The target is a bacterial CENP-V/GFA domain-containing protein, possibly a single domain of it. Its binding site is a patch of strands bordered by loops, and the binder is a nanobody. The structures and binding effects described here come from computation, not measurement.

Target sequence: MLKGSCACGQVRYEIKGQLSGPITYCHCWRCRKHSGSSFRTTAGLDAAALTFVAGEDLLRSWQSSPGVQRFFAGCCGSPIDKRDETDPDRLGFRLGTLDSDPSMKAGMHYHVGSKAPWVEITDGLPQEPDGIPFGQRD

Starting nanobody: EVQLQASGGGLVQPGGSLRLSCAASGISISRVVMSWYRQAPGKQREVVATITRSGSTGYQDSVEGRFTISRDMAKNTVYLQMNSLKPEDTAVYFCNAWVPTSTRRSYWGQGTQVTVSS

Predicted complex (target, then binder):
Amino acid sequence: MLKGSCACGQVRYEIKGQLSGPITYCHCWRCRKHSGSSFRTTAGLDAAALTFVAGEDLLRSWQSSPGVQRFFAGCCGSPIDKRDETDPDRLGFRLGTLDSDPSMKAGMHYHVGSKAPWVEITDGLPQEPDGIPFGQRD
Amino acid sequence: EVQLQASGGGLVQPGGSLRLSCAASGISISRVVMSWYRQAPGKQREVVATITRSGSTGYQDSVEGRFTISRDMAKNTVYLQMNSLKPEDTAVYFCNAWVPTSTRRSYWGQGTQVTVSS
Repeated sequence: MLKGSCACGQVRYEIKGQLSGPITYCHCWRCRKHSGSSFRTTAGLDAAALTFVAGEDLLRSWQSSPGVQRFFAGCCGSPIDKRDETDPDRLGFRLGTLDSDPSMKAGMHYHVGSKAPWVEITDGLPQEPDGIPFGQRD
Repeated sequence: EVQLQASGGGLVQPGGSLRLSCAASGISISRVVMSWYRQAPGKQREVVATITRSGSTGYQDSVEGRFTISRDMAKNTVYLQMNSLKPEDTAVYFCNAWVPTSTRRSYWGQGTQVTVSS
């Protein structure tokens, strides 16, 4: 059982089971801008594993592309998950709001073609080189 | 149904070699990112080797130069050749297939135990 909360504490959730697959650092422009960070830490999760125990009514979303919604705490802005209508049983979970240790380390960098120019990757993790160049939007 | 069948673990002396295999069914290994992870008791699961869809490889610093990840597309199988094994390599090893879609689908094989002791 993993637990997490938004920055102000009003949105709280629990996760049953484990995160699916690698924890990734996503360098895409949507992840950078929506997190307010150089990249986003994310992992896959079964949608049914995530349960909100407080503040679910405070969630808001942004449609970042057709059929894709990025959910965040409407109270303080903390990103929670990303959902795609073409795969409703799964979600892209945002690790930054966890209060529990998932017992996994990051395994790779994704969309490195979109990496912010002020970031130097030095951790030796595998890099997927796809992604549109920094400064562009799709 | 996607299945990953890992095998090839065992007991080996320091300096020895093992080759792990991960046979995939229900998915083509050319369309996913394949990785080997390991987990020692009381430790976090960590990635040791990854092969991208384009065939580019990456390794954890502690295994680089000793371990080699490779693929056989005809057998739809990923391998981890482990040479110069050390006691700190003792762990359960898992293969992983990661589908780089918006929902980050991932599939895990059963673990195979690798024990390095004298």

Numbering runs sequentially along each chain, not by an antibody scheme. The nanobody's CDR1 and CDR2 loops meet target Met108, Pro126 and Glu128, while CDR3 spans target Pro22, Tyr110 and the charged group Asp84, Asp87 and Arg90. Every substitution is in the binder, and each variant is compared with the parent sequence, the best design so far.

## Variant 1

Does p.Asn96Trp + p.Arg104Asn + p.Arg105Tyr impair binding? In CDR3, Asn96 grazes target Pro22, Arg104 rests on target Ala43 and Tyr110, and Arg105 salt-bridges target Asp87.

Result: Yes, predicted binding is impaired. No reliable pose emerges, so the responsible substitution is unknown.

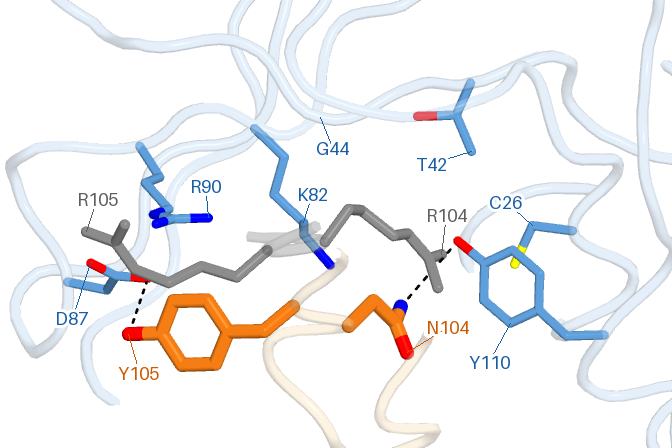
p.Arg104Asn + p.Arg105Tyr near target Asp87, Arg90 and Tyr110, with old side chains gray, new ones orange and target residues blue. Throughout, dashed lines are the polar contacts of just the one model drawn; the text goes by what most predictions agree on, which may be fewer bonds.

## Variant 2

Is binding preserved, improved or reduced following p.Arg105Glu + p.Ser106Pro? Arg105 lies against the like-charged target Arg90, and Ser106 skims target Ser20 to Pro22.

Result: Reduced, by prediction. Glu105 salt-bridges target Arg90 and Pro106 meets target Gly21, but hydrogen bonds to target Tyr110 and Asp84 disappear. Rigid proline may distort CDR3.

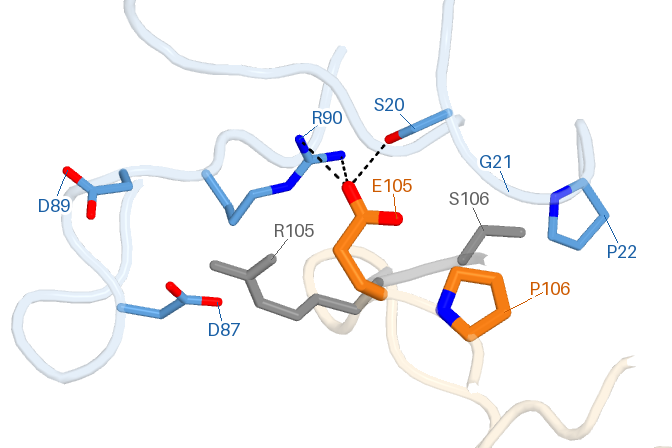
p.Arg105Glu + p.Ser106Pro near target Gly21, Asp87 and Arg90.

## Variant 3

In short, what effect is expected from p.Thr103Lys + p.Arg105Asp? Both original residues bond to target Asp87 and touch target Arg90.

Result: Essentially none is expected. Lys103 makes only glancing contact and Asp105 faces the like charge of target Asp87. A new hydrogen bond from Ser106 to target Ser20 may compensate, though the contacts hardly explain the tie.

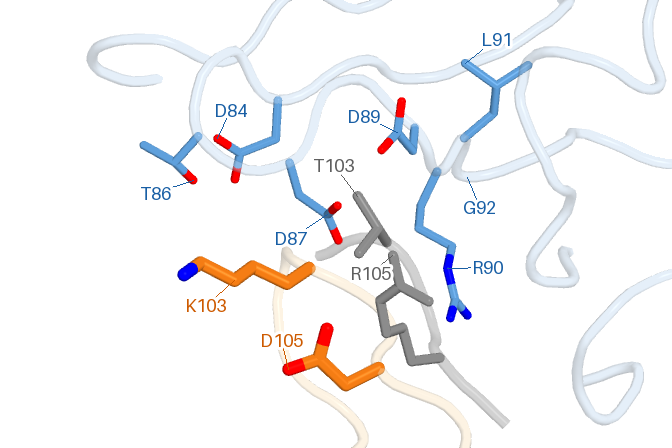
p.Thr103Lys + p.Arg105Asp near target Asp84, Asp87 and Arg90.

## Variant 4

Is this binder improved by p.Val33Thr + p.Asn96Phe + p.Arg105Tyr? Val33 in CDR1 contacts target Met108, Asn96 brushes target Pro22, and Arg105 pairs with target Asp87.

Result: It appears not; predicted binding worsens, with no dependable pose. Like variant 1, this combines an aromatic at 96 with Tyr105, and either could be responsible.

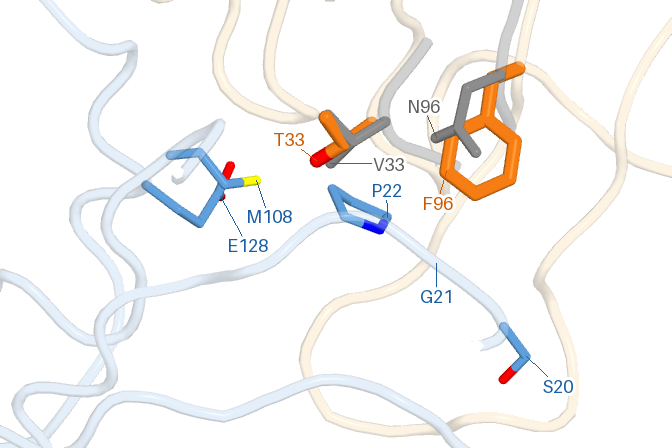
p.Val33Thr + p.Asn96Phe near target Pro22 and Met108.

## Variant 5

Does p.Val33Leu + p.Asn96Arg + p.Ser102Leu impair binding? Val33 and Asn96 border target Met108 and Pro22, respectively, and Ser102 hydrogen-bonds to target Asp84.

Result: Yes, severely, according to the prediction. The pose is uncertain, but leucine cannot supply serine's hydroxyl bond, and all three larger side chains could crowd their surroundings.

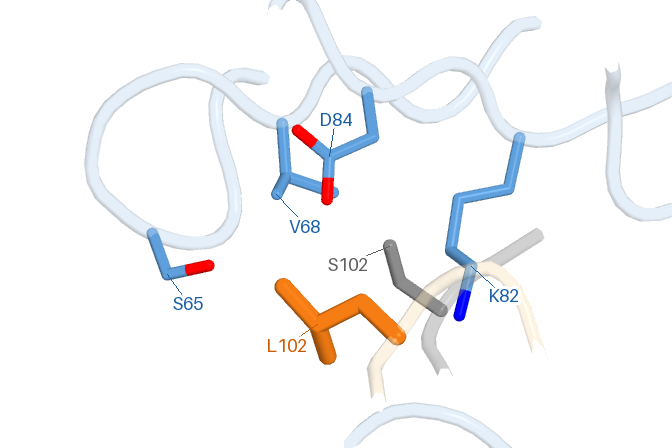
p.Ser102Leu near target Lys82 and Asp84.

## Variant 6

Is binding preserved, improved or reduced following p.Trp98Ile + p.Arg104Phe? Trp98 covers target Pro22, Thr24, Met108 and Tyr110. Arg104 touches target Ala43 and Tyr110, close to positively charged target Lys82.

Result: Improved, by prediction, and this becomes the parent sequence. Ile98 retains only target Pro22, while Phe104 lies against target Thr42 and Tyr110 and keeps the backbone hydrogen bond to target Arg90. Trading charge repulsion for ring packing may help, although neither substitution is tested alone.

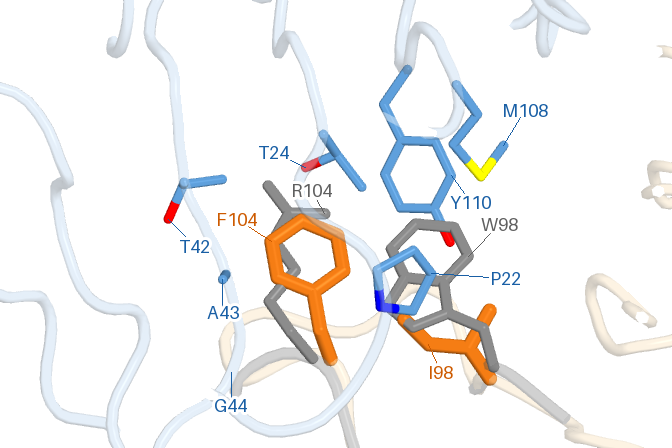
p.Trp98Ile + p.Arg104Phe near target Pro22, Thr42 and Tyr110.

## Variant 7

Briefly, what should p.Val33Thr + p.Thr57Met + p.Phe104Gln do to binding? Val33 touches target Met108, Thr57 in CDR2 skims target Pro126, and Phe104 contacts target Thr42 and Tyr110.

Result: Little change is expected, and the parent sequence stays. Thr33 and Met57 keep similar contacts. Gln104 still touches target Tyr110 and hydrogen-bonds to target Thr24, suggesting that a neutral polar side chain can replace the ring.

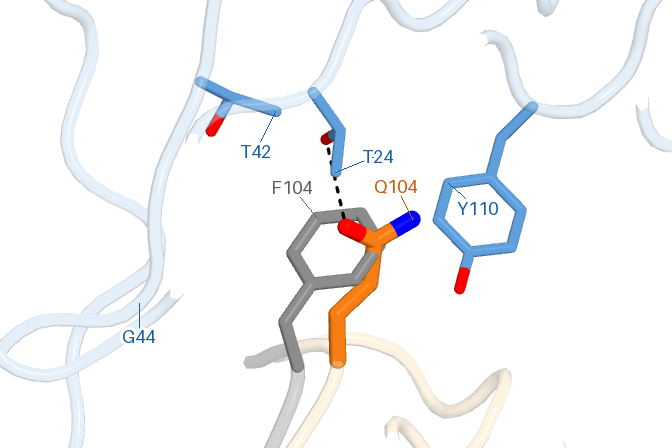
p.Phe104Gln near target Thr24, Thr42 and Tyr110.

## Variant 8

Is this binder improved by p.Thr52Tyr + p.Thr57Phe? In CDR2, Thr52 sits against target Pro126 and Glu128, while Thr57 just reaches target Pro126.

Result: It appears not; predicted binding worsens sharply, without a credible pose. Two rings may be too bulky beside this target loop.

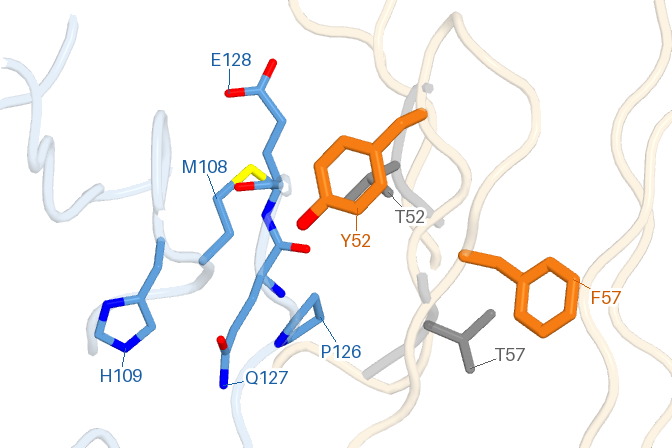
p.Thr52Tyr + p.Thr57Phe near target Pro126 and Glu128.

## Variant 9

Does p.Thr50Ile + p.Gly58Val impair binding? Thr50 rests on target Pro126, which Gly58 only grazes.

Result: Yes, modelled binding is impaired. Both new side chains contact target Pro126, but Arg53 loses its salt bridges to target Glu128 and Asp130. The added bulk may shift CDR2.

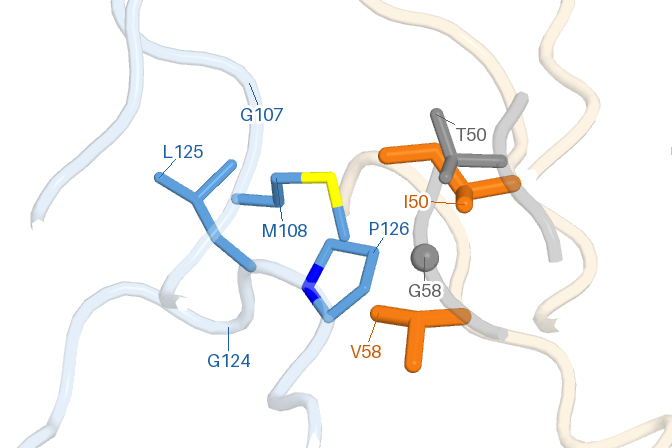
p.Thr50Ile + p.Gly58Val near target Gly124 and Pro126.

## Variant 10

Is binding preserved, improved or reduced following p.Ser54Phe + p.Phe104Tyr? Ser54 in CDR2 touches target Pro129, and Phe104 lies on target Thr42 and Tyr110.

Result: Reduced, by prediction. Both replacements keep those contacts, but position 104 loses its backbone bond to target Arg90. The extra hydroxyl may displace CDR3, though Phe54 could also contribute.

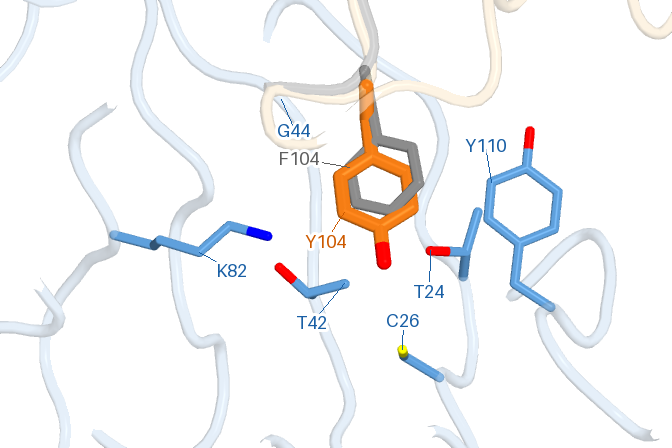
p.Phe104Tyr near target Thr42, Lys82 and Tyr110.

## Variant 11

What is expected of p.Val33Lys + p.Thr52Phe? Val33 contacts target Met108, and Thr52 meets target Pro126 and Glu128.

Result: Binding is expected to diminish greatly, and no convincing pose is found. A ring at 52 again accompanies a large loss, though a charge beside the nonpolar target Met108 may also be costly.

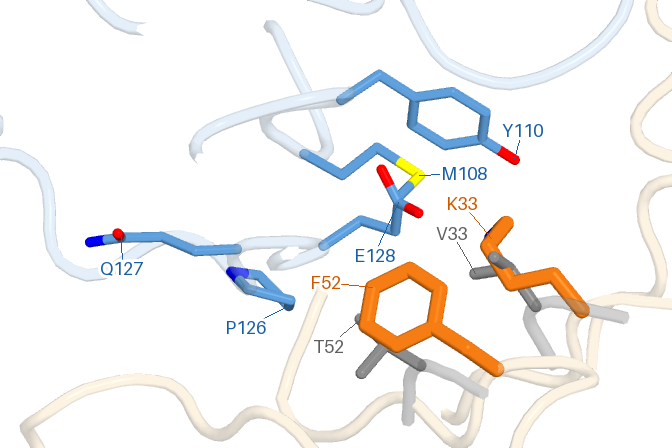
p.Val33Lys + p.Thr52Phe near target Met108, Pro126 and Glu128.

## Variant 12

Is this binder improved by p.Arg53Lys + p.Pro100Leu + p.Ser106Asp? Arg53 salt-bridges target Glu128 and Asp130, Pro100 rests on target Tyr110, and Ser106 brushes target Gly21 and Arg90.

Result: It appears so; predicted binding improves, making this the parent sequence. Lys53 loses the salt bridges but keeps a backbone bond to target Glu128, and Asp106 makes little contact. Leu100 reaches both target Met108 and Tyr110, so broader nonpolar packing is one possible explanation.

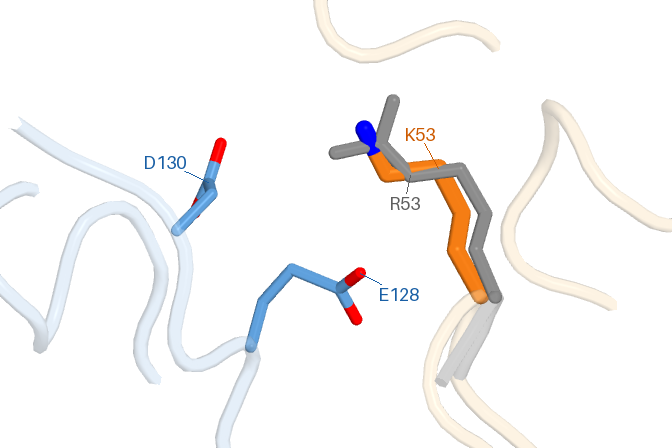
p.Arg53Lys near target Glu128 and Asp130.

## Variant 13

Does p.Thr52Val + p.Ile98Phe impair binding? Thr52 touches target Pro126 and hydrogen-bonds to target Glu128, while Ile98 contacts target Pro22.

Result: No, it improves predicted binding and is carried forward. Val52, similar in size but nonpolar, nestles against target Met108, Pro126 and Glu128. Phe98 spreads over target Gly21, Pro22 and Thr24, and Asp106 gains a hydrogen bond to the target Gly21 backbone. Closer packing at either position could explain the gain.

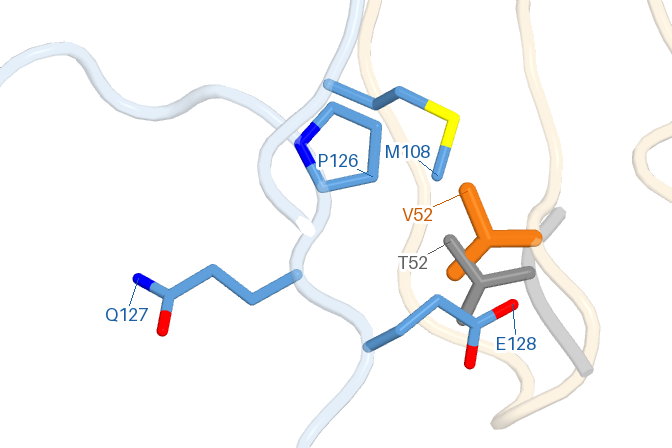
p.Thr52Val near target Met108, Pro126 and Glu128.

## Variant 14

Is binding preserved, improved or reduced following p.Leu100Phe + p.Arg105Tyr + p.Asp106Gln? Leu100 touches target Tyr110, Arg105 salt-bridges target Asp87, and Asp106 bonds to target Gly21.

Result: Greatly reduced, by prediction. Tyr105 offers target Asp87 a hydrogen bond instead, Gln106 keeps its bond, and Phe100 takes over target Thr24 from Phe98. These modest shifts do not explain so large a loss.

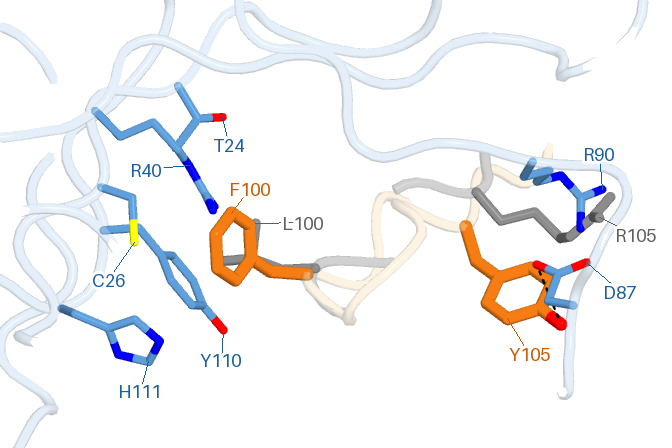
p.Leu100Phe + p.Arg105Tyr near target Thr24, Asp87 and Tyr110.

## Variant 15

Put briefly, what effect is expected from p.Ser56Gln + p.Gly58Ile + p.Arg105Gly? Ser56 touches target Pro126 and hydrogen-bonds to the target Gln127 backbone, Gly58 skims target Pro126, and Arg105 pairs with target Asp87.

Result: Much weaker binding is expected, with no trustworthy pose. Crowding in CDR2 and removal of the arginine side chain are both plausible causes.

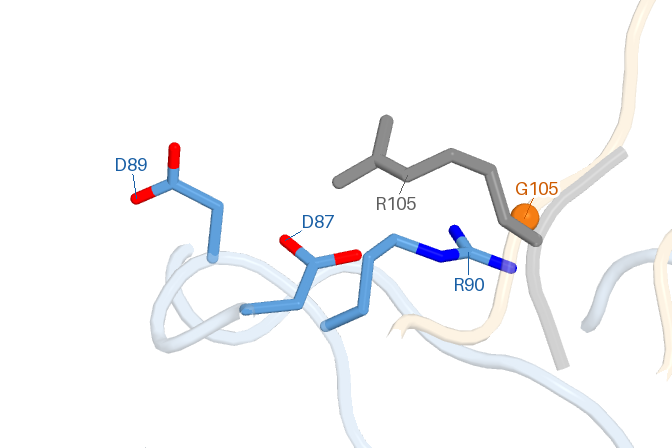
p.Arg105Gly, overlaid on the parent sequence's pose, near target Asp87 and Arg90.

## Variant 16

Is this binder improved by p.Phe104Trp + p.Arg105Leu? Phe104 lies against target Thr42, Gly44, Gly92 and Tyr110, while Arg105 contacts target Asp87 and Arg90.

Result: It appears not; predicted binding worsens. Trp104 adds target Thr24 and Ala43 but leaves Tyr110. Leu105 finds no stable partner, and Thr103 loses its bond to target Asp87. The larger ring probably fails to offset these polar losses.

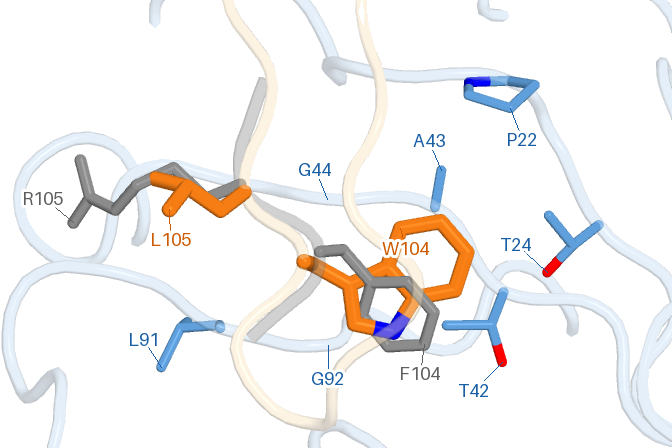
p.Phe104Trp + p.Arg105Leu, with target Thr24, Thr42 and Gly92.

## What the predictions favor

Variant 13 is best overall, carrying p.Thr52Val + p.Arg53Lys + p.Trp98Phe + p.Pro100Leu + p.Arg104Phe + p.Ser106Asp. Its predicted binding is far better than the start's, although its modelled interface is only moderately certain.

Final nanobody: EVQLQASGGGLVQPGGSLRLSCAASGISISRVVMSWYRQAPGKQREVVATIVKSGSTGYQDSVEGRFTISRDMAKNTVYLQMNSLKPEDTAVYFCNAFVLTSTFRDYWGQGTQVTVSS

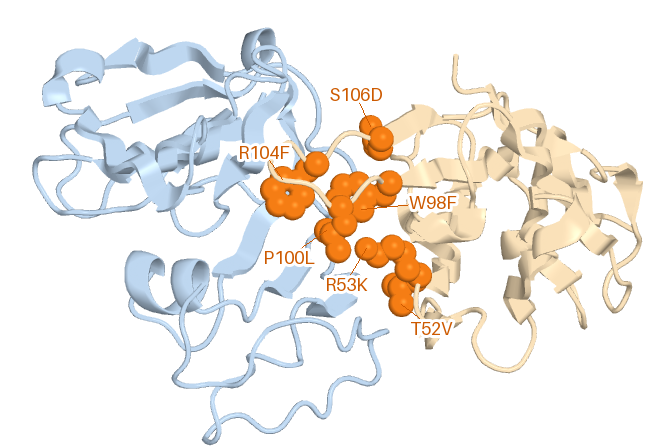
The final complex, with the target pale blue, the binder pale orange and side chains that differ from the start as orange spheres.

Because substitutions come in groups, individual preferences remain inferences. The predictions favor nonpolar CDR3 side chains: Phe98 over target Pro22, Leu100 against target Tyr110, and Phe104 between target Thr42 and Tyr110, where glutamine also seems tolerated. Polar partners complete this loop: Ser102 for target Asp84, Thr103 and Arg105 for target Asp87, and Asp106 for the target Gly21 backbone. Variants replacing Arg105 tie at best.

Around target Met108 and Pro126 to Pro129, the predictions favor compact residues: Val33, Thr50, Val52, Ser54, Ser56 and Gly58, with Lys53 holding target Glu128 through its backbone. They discourage rings at 52, added bulk at 58 or 96, and rings larger than phenylalanine at 104.